# A Minibinder on the Helix and Sheet Edge of a CutC Homolog

An isoleucine flanked by acidic residues marks one helix of the copper homeostasis protein cutC homolog from *Plasmodiophora brassicae*. This protein is the target, and its partner is a 92-residue minibinder. All structures and binding effects here are model predictions, so experiments might show something different.

Target sequence: MGVDLEICVDSLASSHAAVAGGATRLELCSALAQGGLTPSIGMVRRVVALGAPVHVLIRPRPCDFVFTEEEITVIIDDIHECKRAGAAGVVVGALLVDGRIDVDAVRRFCQAAKPIEVTFHRAFDVSSGDPIEDIVALHRVGVVRLLTSAPDGFCVMAGAGITVDNIGGLLDATGVRAVHASARSAMPSRSRFWRDGVAMGNDSNDRMMMVADQDSVSALKRICEMRA

Starting binder: MSIAEQLKRINDNRDEKALREFAIAQLRQQGLDFVEATVEQRLRVAPVEIDGEPGWLSVLLVEYRNSAGRPWYLILTATSDGREQVLVSPLN

This is the structural model for those sequences.
């Protein structure tokens, strides 16, 4: 039994690379450059069909995690659709205006998600409450996992900073049994034509995208397995 | 004895010395950069349902400073059915 390797992906190319590289599970998002948003249901269906367990990020918009009732309804609807599509879990979060965890909203998310797993996402990193009390409350409403940001170069379930170069040292030093990584590198566009002066968004690069690299995923997986 | 059982025993006996020793051992086992004199630990053991059955959750919070003086925490959660999670994060 080895260390779990969760790969965060936001494209079919990344999803294929992560599965072929041996990821234990995928966290499927869209728009990772924006911190991750809910992927389309079509993407969820296609990625689930690849065969690895898929946990889907449910985040309806960028900015904060203080959601209106309409936005909570969107989250709940997306949870139901992800369940129907065969997701193995969902990744959620919600805060109140004062930064406290919106436990009532999370309870509703967990009810909607049953019986699939619920992870509380990095909204925890910007929450204002007592971590002990918040973790107890989250477990009581049905959350089974917590995803937090990595410290500088280290994380038990890190969303950033894990590389082939540092994962071995992290595992040896910490003994963690799961890591979360994106393992991305630049992939140039397949287009042969470019129109200068036109971009689809601010600061966007329409000529390349960051995708999971199968060789990097395989290297991470091999290192995780060697520490079993 | 599982981590959940160890922490429950420490909690039931209100054994503050054992709790501190356990917390420091966790920081060492995790290979973390910490200054022992700065370590503060808190434990809560709470009844919860696990897969629809009665159980408990142990939550250990360990706050500390590293050698550069920066504040950090470690959180260890352990359910009575043996699920464990360790989180390490800087305090902002």
């Amino acid at each position: 039994m080895g260390v779990d390797l969760e790969i965060c992906v936001d494209s079919l190319a990344s999803s294929h690379a992560a599965v072929a590289g041996g990821a234990t599970r995928l966290e499927l998002c869209s728009a990772l450059a924006q911190g991750g948003l809910t992927p389309s249901i079509g993407m969820v269906r296609r990625v689930v069909a690849l065969g690895a367990p898929v946990h889907v990020l449910i985040r309806p918009r960028p900015c904060d995690f203080v959601f209106t009732e309409e936005e909570i309804t969107v989250i709940i609807d997306d949870i139901h659709e992800c369940k129907r599509a065969g997701a193995a879990g969902v990744v959620v979060g919600a805060l109140l205006v004062d930064g406290r965890i919106d436990v009532d909203a999370v309870r509703r998310f967990c009810q909607a998600a049953k019986p699939i797993e619920v992870t509380f996402h990095r909204a925890f990193d910007v929450s204002s409450g007592d971590p002990i009390e918040d973790i107890v409350a989250l477990h009581r409403v049905g959350v089974v996992r917590l995803l937090t940001s990595a410290p500088d170069g280290f994380c038990v379930m890190a969303g950033a900073g894990i590389t082939v170069d540092n994962i071995g040292g992290l595992l040896d030093a910490t003994g963690v049994r799961a890591v979360h990584a994106s393992a991305r590198s630049a992939m140039p566009s397949r287009s042969r034509f470019w129109r200068d002066g036109v971009a689809m968004g601010n600061d966007s690069n329409d000529r390349m995208m960051m995708v999971a690299d199968q060789d990097s995923v395989s290297a991470l997986k091999r290192i995780c397995e060697m520490r079993a | 004895m599982s981590i959940a059982e160890q922490l429950k025993r420490i909690n039931d006996n209100r054994d503050e010395k054992a709790l501190r020793e356990f917390a420091i051992a966790q920081l060492r086992q995790q290979g973390l950069d910490f200054v022992e004199a700065t370590v503060e630990q808190r434990l809560r053991v709470a009844p919860v349902e696990i897969d629809g059955e009665p159980g408990w959750l142990s939550v250990l919070l360990v706050e500390y400073r590293n050698s550069a003086g920066r504040p950090w925490y470690l959180i260890l959660t352990a359910t009575s059915d043996g699920r464990e999670q360790v989180l390490v994060s800087p305090l902002n």

That isoleucine is the target's Ile132. The binder's sheet initially covers it and the neighboring Ile135, Val136 and His139, while the binder's fourth strand reaches the target's Leu146. Each design is made from, and compared with, the best one so far, called the template. Edits always refer to the binder.

## The first and fourth strands

R44K/A46P ranks far lower than the template, and no reliable binding arrangement emerges. In the binder's first strand, Arg44 lies against the target's Ile132 and forms a salt bridge with its Glu133, while Ala46 meets its Val136. Lysine keeps the charge but has less reach, and proline removes a backbone hydrogen-bond donor. Either could unsettle the strand.

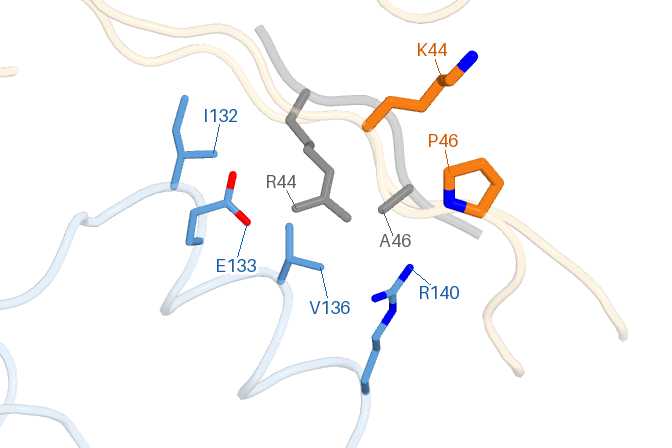
R44K/A46P is laid onto the template's pose near Ile132, Glu133, Val136 and Arg140, with old side chains gray, new ones orange and target residues blue. Dashes in these pictures mark polar contacts in a single prediction; the text follows the consensus of the predictions, so the two can differ.

V88T/S89Q leaves predicted affinity essentially unchanged, and the template stays. On the fourth strand, Thr88 gives up valine's faint contact with the target's Val156, while Gln89 brushes the target's Asp125 and Thr148, which serine did not. Trading such marginal contacts appears to matter little.

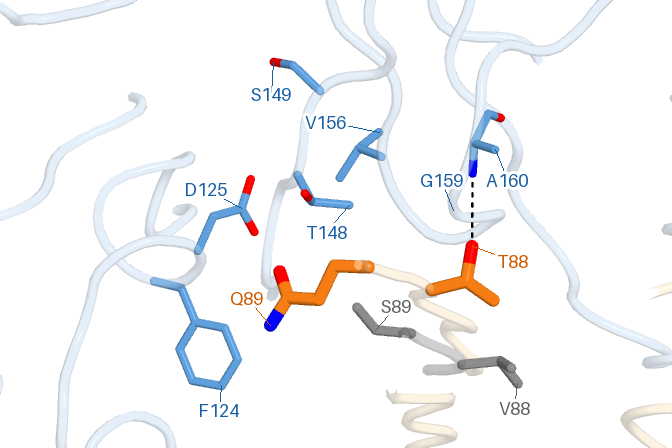
V88T/S89Q is shown near the target's Asp125, Thr148 and Val156.

## The center of the sheet and its rim

With L57F/S89F, predicted affinity decreases sharply, and the binder cannot be placed with confidence. Its Leu57, on the second strand, normally fits against the target's Val136 and His139, whereas Ser89 has no lasting partner. A rigid ring may fit poorly at 57, though the other phenylalanine could also be responsible.

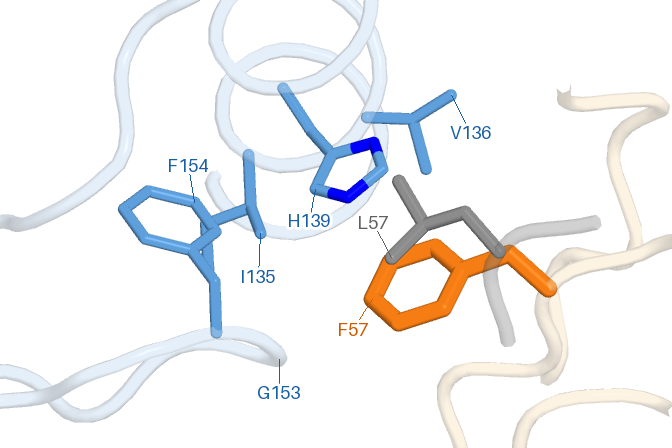
L57F is shown beside the target's Ile135, Val136 and His139.

L57E/T77E is expected to reduce affinity greatly and yields no dependable complex. It replaces both Leu57 and the third strand's Thr77, which rests on the target's Ile135. Carboxylates are costly to strip of water, so they probably suit this largely nonpolar surface poorly.

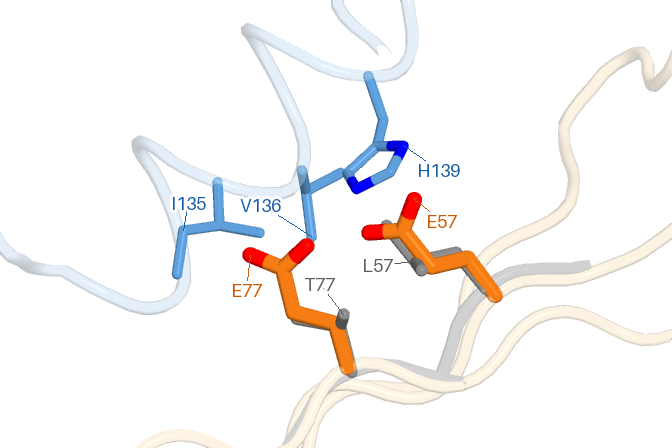
L57E/T77E is laid onto the template's pose at the target's Ile135, Val136 and His139.

Q26M/P47D ranks higher and becomes the template. Neither glutamine nor methionine at 26, in the binder's second helix, holds a persistent target contact at this stage. Asp47 keeps proline's backbone hydrogen bond to the target's Arg140. A negative charge near that arginine may help, but the contacts themselves do not explain the gain.

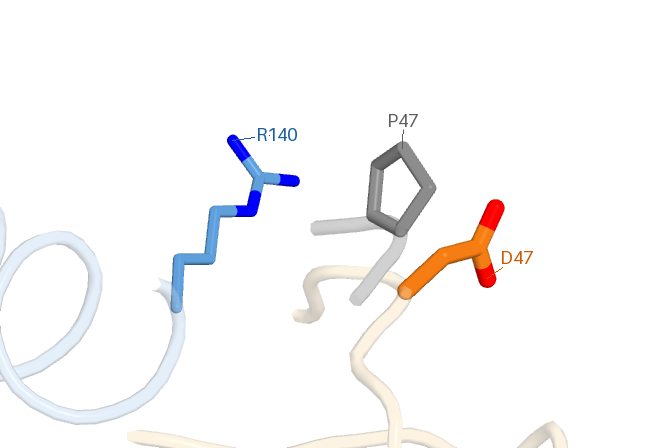
P47D is shown next to the target's Arg140.

Predicted affinity decreases with Q29K/L57I. In the second helix, Lys29 skims the target's Ala173 just as glutamine did. Ile57 retains the target's His139 but loses its Val136. Isoleucine branches closer to the backbone than leucine, so shape may matter here even when size and hydrophobicity are preserved.

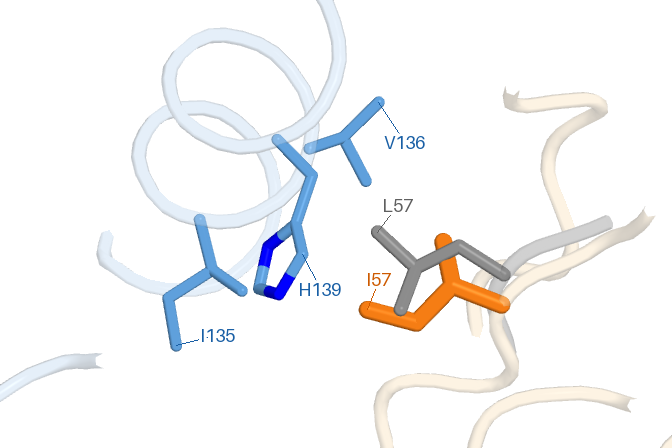
L57I is shown with the target's Ile135, Val136 and His139.

L43T/L87F also ranks lower. Position 43, on the first strand, only grazes the target's Ile132 with either residue. On the fourth strand, Leu87 contacts the target's Leu146 and Thr148, but Phe87 keeps only Leu146. The binder shifts, perhaps to accommodate the ring: its Gln85 gains a hydrogen bond to the backbone of the target's Val144, while its Gln30 leaves the target's Thr174.

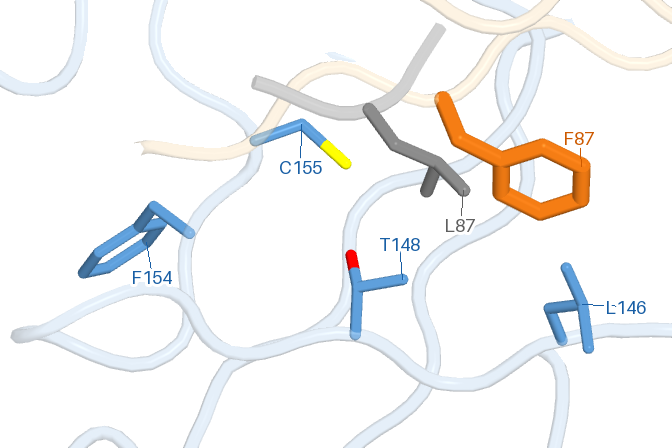
L87F is shown among the target's Leu146, Thr148, Phe154 and Cys155.

For L57S/Q85W, predicted affinity decreases steeply, with no credible docking. Serine is probably too short to span the surface that Leu57 covers. The binder's Gln85 both leans on the target's Leu146 and hydrogen-bonds to its backbone, a combination that bulky tryptophan would struggle to reproduce.

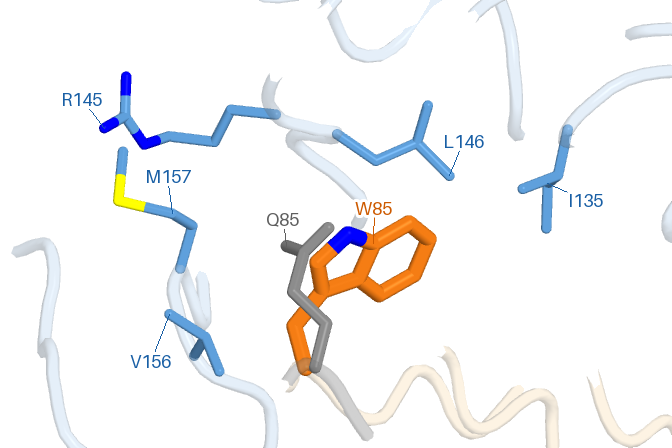
Q85W is laid onto the template's pose near the target's Arg145, Leu146 and Met157.

L57Q/L61E ranks far lower, again without a trustworthy arrangement. Both leucines project from the second strand, Leu57 toward the target's Val136 and His139 and Leu61 toward its Ile132. An amide and an acid plausibly make poor substitutes at the two ends of this hydrophobic strip.

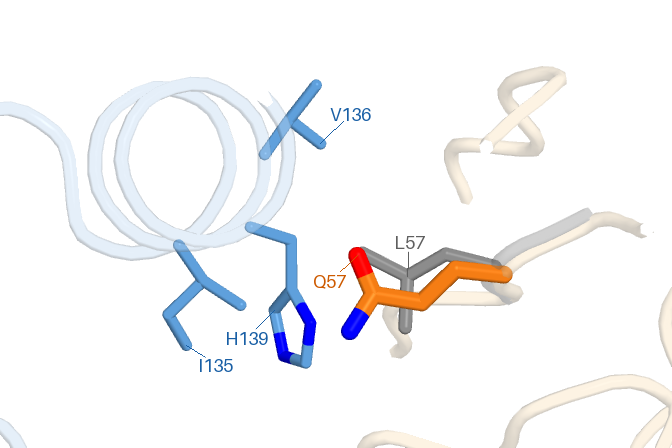
L57Q is laid onto the template's pose beside the target's Ile135, Val136 and His139.

A large decrease in predicted affinity follows V59R/L87I, whose placement is uncertain. The binder's Val59 sits mid-strip against the target's Ile132 and Ile135, where a long, charged arginine probably finds little room. Ile87 also reshapes the side chain facing the target's Leu146 and Thr148, so the blame cannot be assigned.

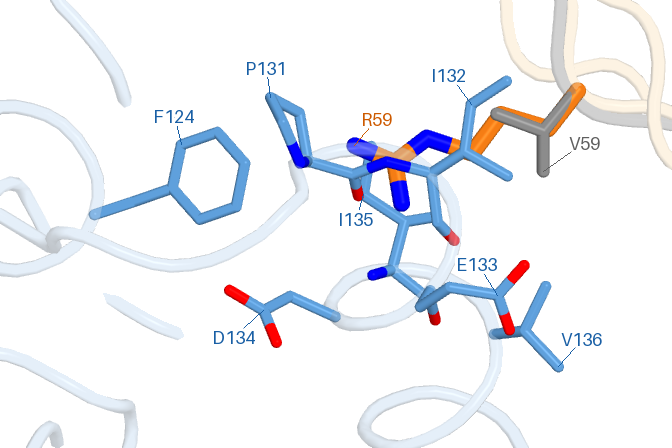
V59R is laid onto the template's pose near the target's Ile132 and Ile135.

## The flanks of the helix and the sheet edge

R44N/Y73L is expected to reduce affinity substantially, and no convincing complex forms. In this template Arg44 lies along the target's Ile132 and Val136 and pairs with its Glu133, despite the like charge of the target's Arg140 nearby. Asparagine has neither the length nor the charge for that role. The third strand's Tyr73 only brushes the target's Phe124 and Pro131, making Arg44 the likelier loss.

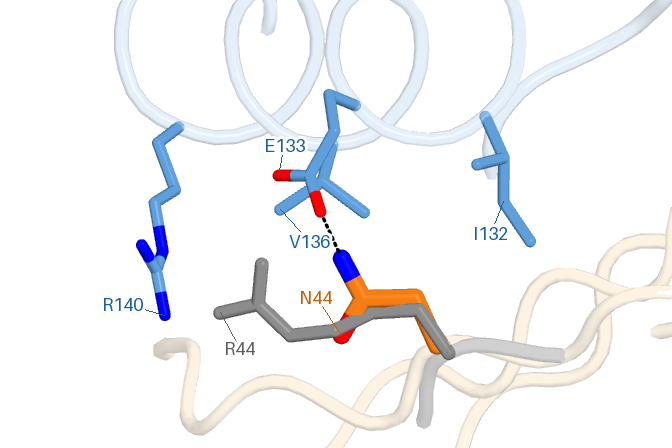
R44N is shown with the target's Ile132, Glu133, Val136 and Arg140.

Y73R/E84V is expected to enhance affinity and is carried forward. Arg73 keeps tyrosine's light contacts, and Val84 just reaches the target's Met157, where glutamate had no regular partner. Further along the fourth strand, the binder's Val86 gains a backbone hydrogen bond with the target's Val156, and its Val88 settles against the target's Phe154, although its Arg83 approaches the target's like-charged Arg145. Valine favors strand geometry and may encourage this pairing, but its effect is not isolated.

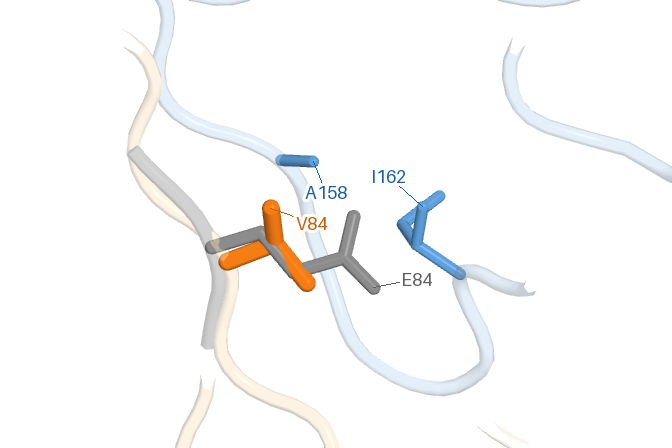
E84V is shown near the target's Ala158 and Ile162.

L57V/R73Y ranks lower than this new template. Like isoleucine, Val57 holds the target's His139 but misses its Val136, and the restored Tyr73 makes no sustained contact. The binder's Asp47 also loses its bond to the target's Arg140, and its Ile75 leaves the target's Phe124. The shorter side chain may loosen the sheet's seating, though the reversal at 73 could contribute.

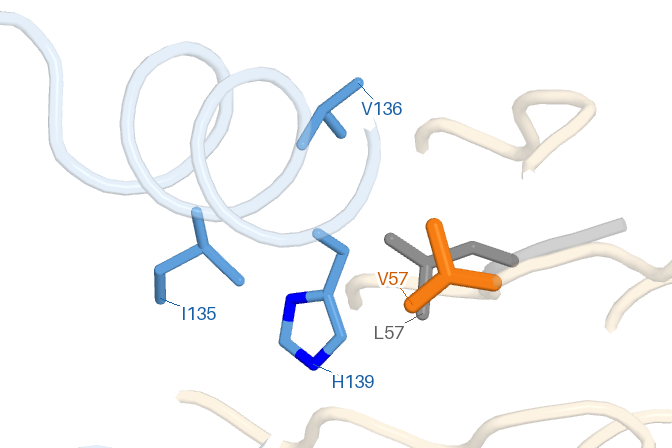
L57V is shown facing the target's Ile135, Val136 and His139.

## The binder's helices and third strand

Under Q30R/R42Y, predicted affinity decreases markedly. The binder's Gln30 now lies on the target's Phe154, but Arg30 meets the target's Thr174 instead. On the first strand, Tyr42 forfeits arginine's salt bridge with the target's Asp130 and most of its contact with Ile132. The binder shifts, bringing its Leu87 onto Phe154 but breaking the Val86 backbone bond and pulling Arg44 and Ile75 off the target's Val136 and Phe124, respectively. The lost charge pair is one plausible cause.

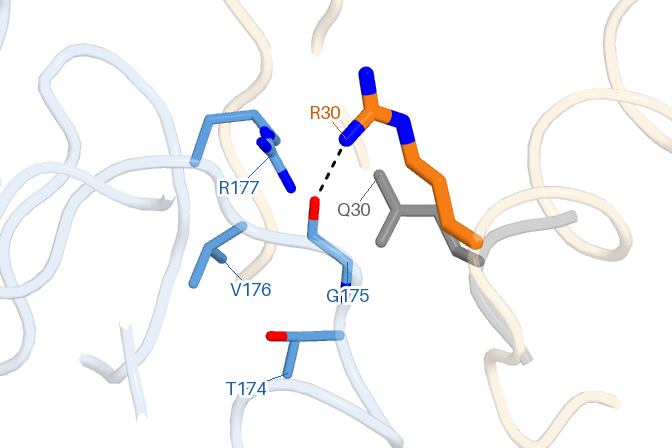
Q30R is shown near the target's Thr174 and Arg177, with the old binder laid onto the new pose.

Predicted affinity increases with I3P/Q30M, which becomes the template. In the first helix, Pro3 rests against the target's Thr163, where isoleucine had no stable contact. Met30 keeps glutamine's place on the target's Phe154. Proline is well tolerated at the start of a helix, and methionine's flexible, nonpolar chain suits an aromatic face, so either may help.

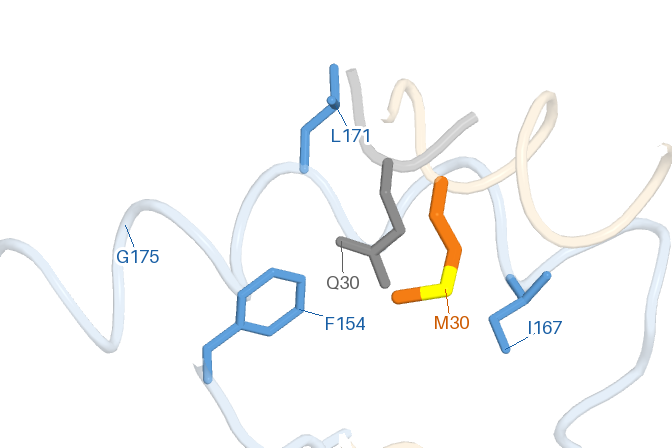
Q30M is shown among the target's Phe154, Ile167 and Leu171.

L57T/I75Y ranks far lower. Thr57 touches and hydrogen-bonds to the target's His139 but loses its Val136. Tyr75 keeps isoleucine's contacts with the target's Phe124 and Ile135 and adds its Pro131. The binder's Arg73 and Thr77 also close onto the target's Pro131 and His139, respectively, while its Arg83 loses a salt bridge with the target's Glu117. The added contacts apparently fail to repay the lost ones.

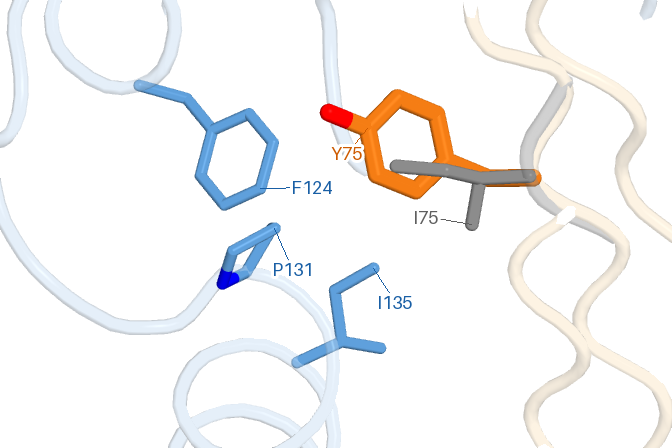
I75Y is shown against the target's Phe124, Pro131 and Ile135.

## The whole interface

The best design carries I3P/Q26M/Q30M/P47D/Y73R/E84V. It ranks far higher than the starting binder, and its interface is predicted with confidence.

Final binder: MSPAEQLKRINDNRDEKALREFAIAMLRQMGLDFVEATVEQRLRVADVEIDGEPGWLSVLLVEYRNSAGRPWRLILTATSDGRVQVLVSPLN

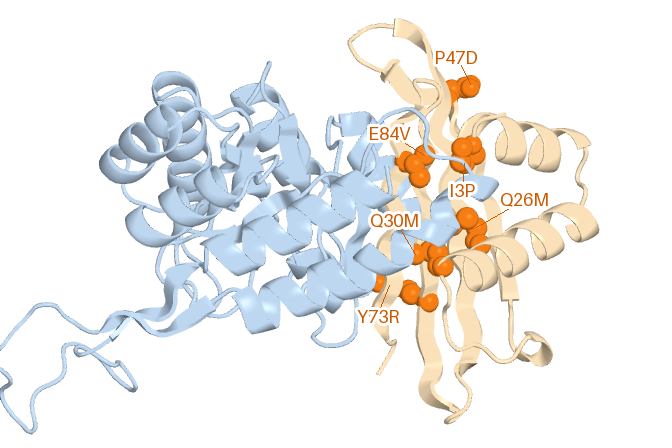
The final complex shows the target in pale blue and the binder in pale orange, with side chains that differ from the start as orange spheres.

The predictions favor an uncharged, closely fitted core over the target's Ile132, Ile135, Val136 and His139, supplied by the binder's Leu57, Val59, Leu61, Ile75 and Thr77. Every design replacing Leu57 ranks lower, although each carries a second edit. At the rim, they favor keeping arginines at 42 and 44 for the target's Asp130 and Glu133. The binder's Arg70 and Arg83 add salt bridges to the target's Asp152 and Glu117.

At the sheet edge, the favored binder pairs the backbones of Val84, Val86 and Val88 with the target's Ala158, Val156 and Phe154, keeping Gln85 for the target's Leu146 and Leu87 for its Cys155. Nonpolar side chains complete the interface, with Met30 and Leu32 on the target's Phe154, Phe22 and Met26 on its Val164, and Pro3 on its Thr163.

The predictions argue against charges or larger rings in the core, short or β-branched residues at 57, and giving up the rim arginines.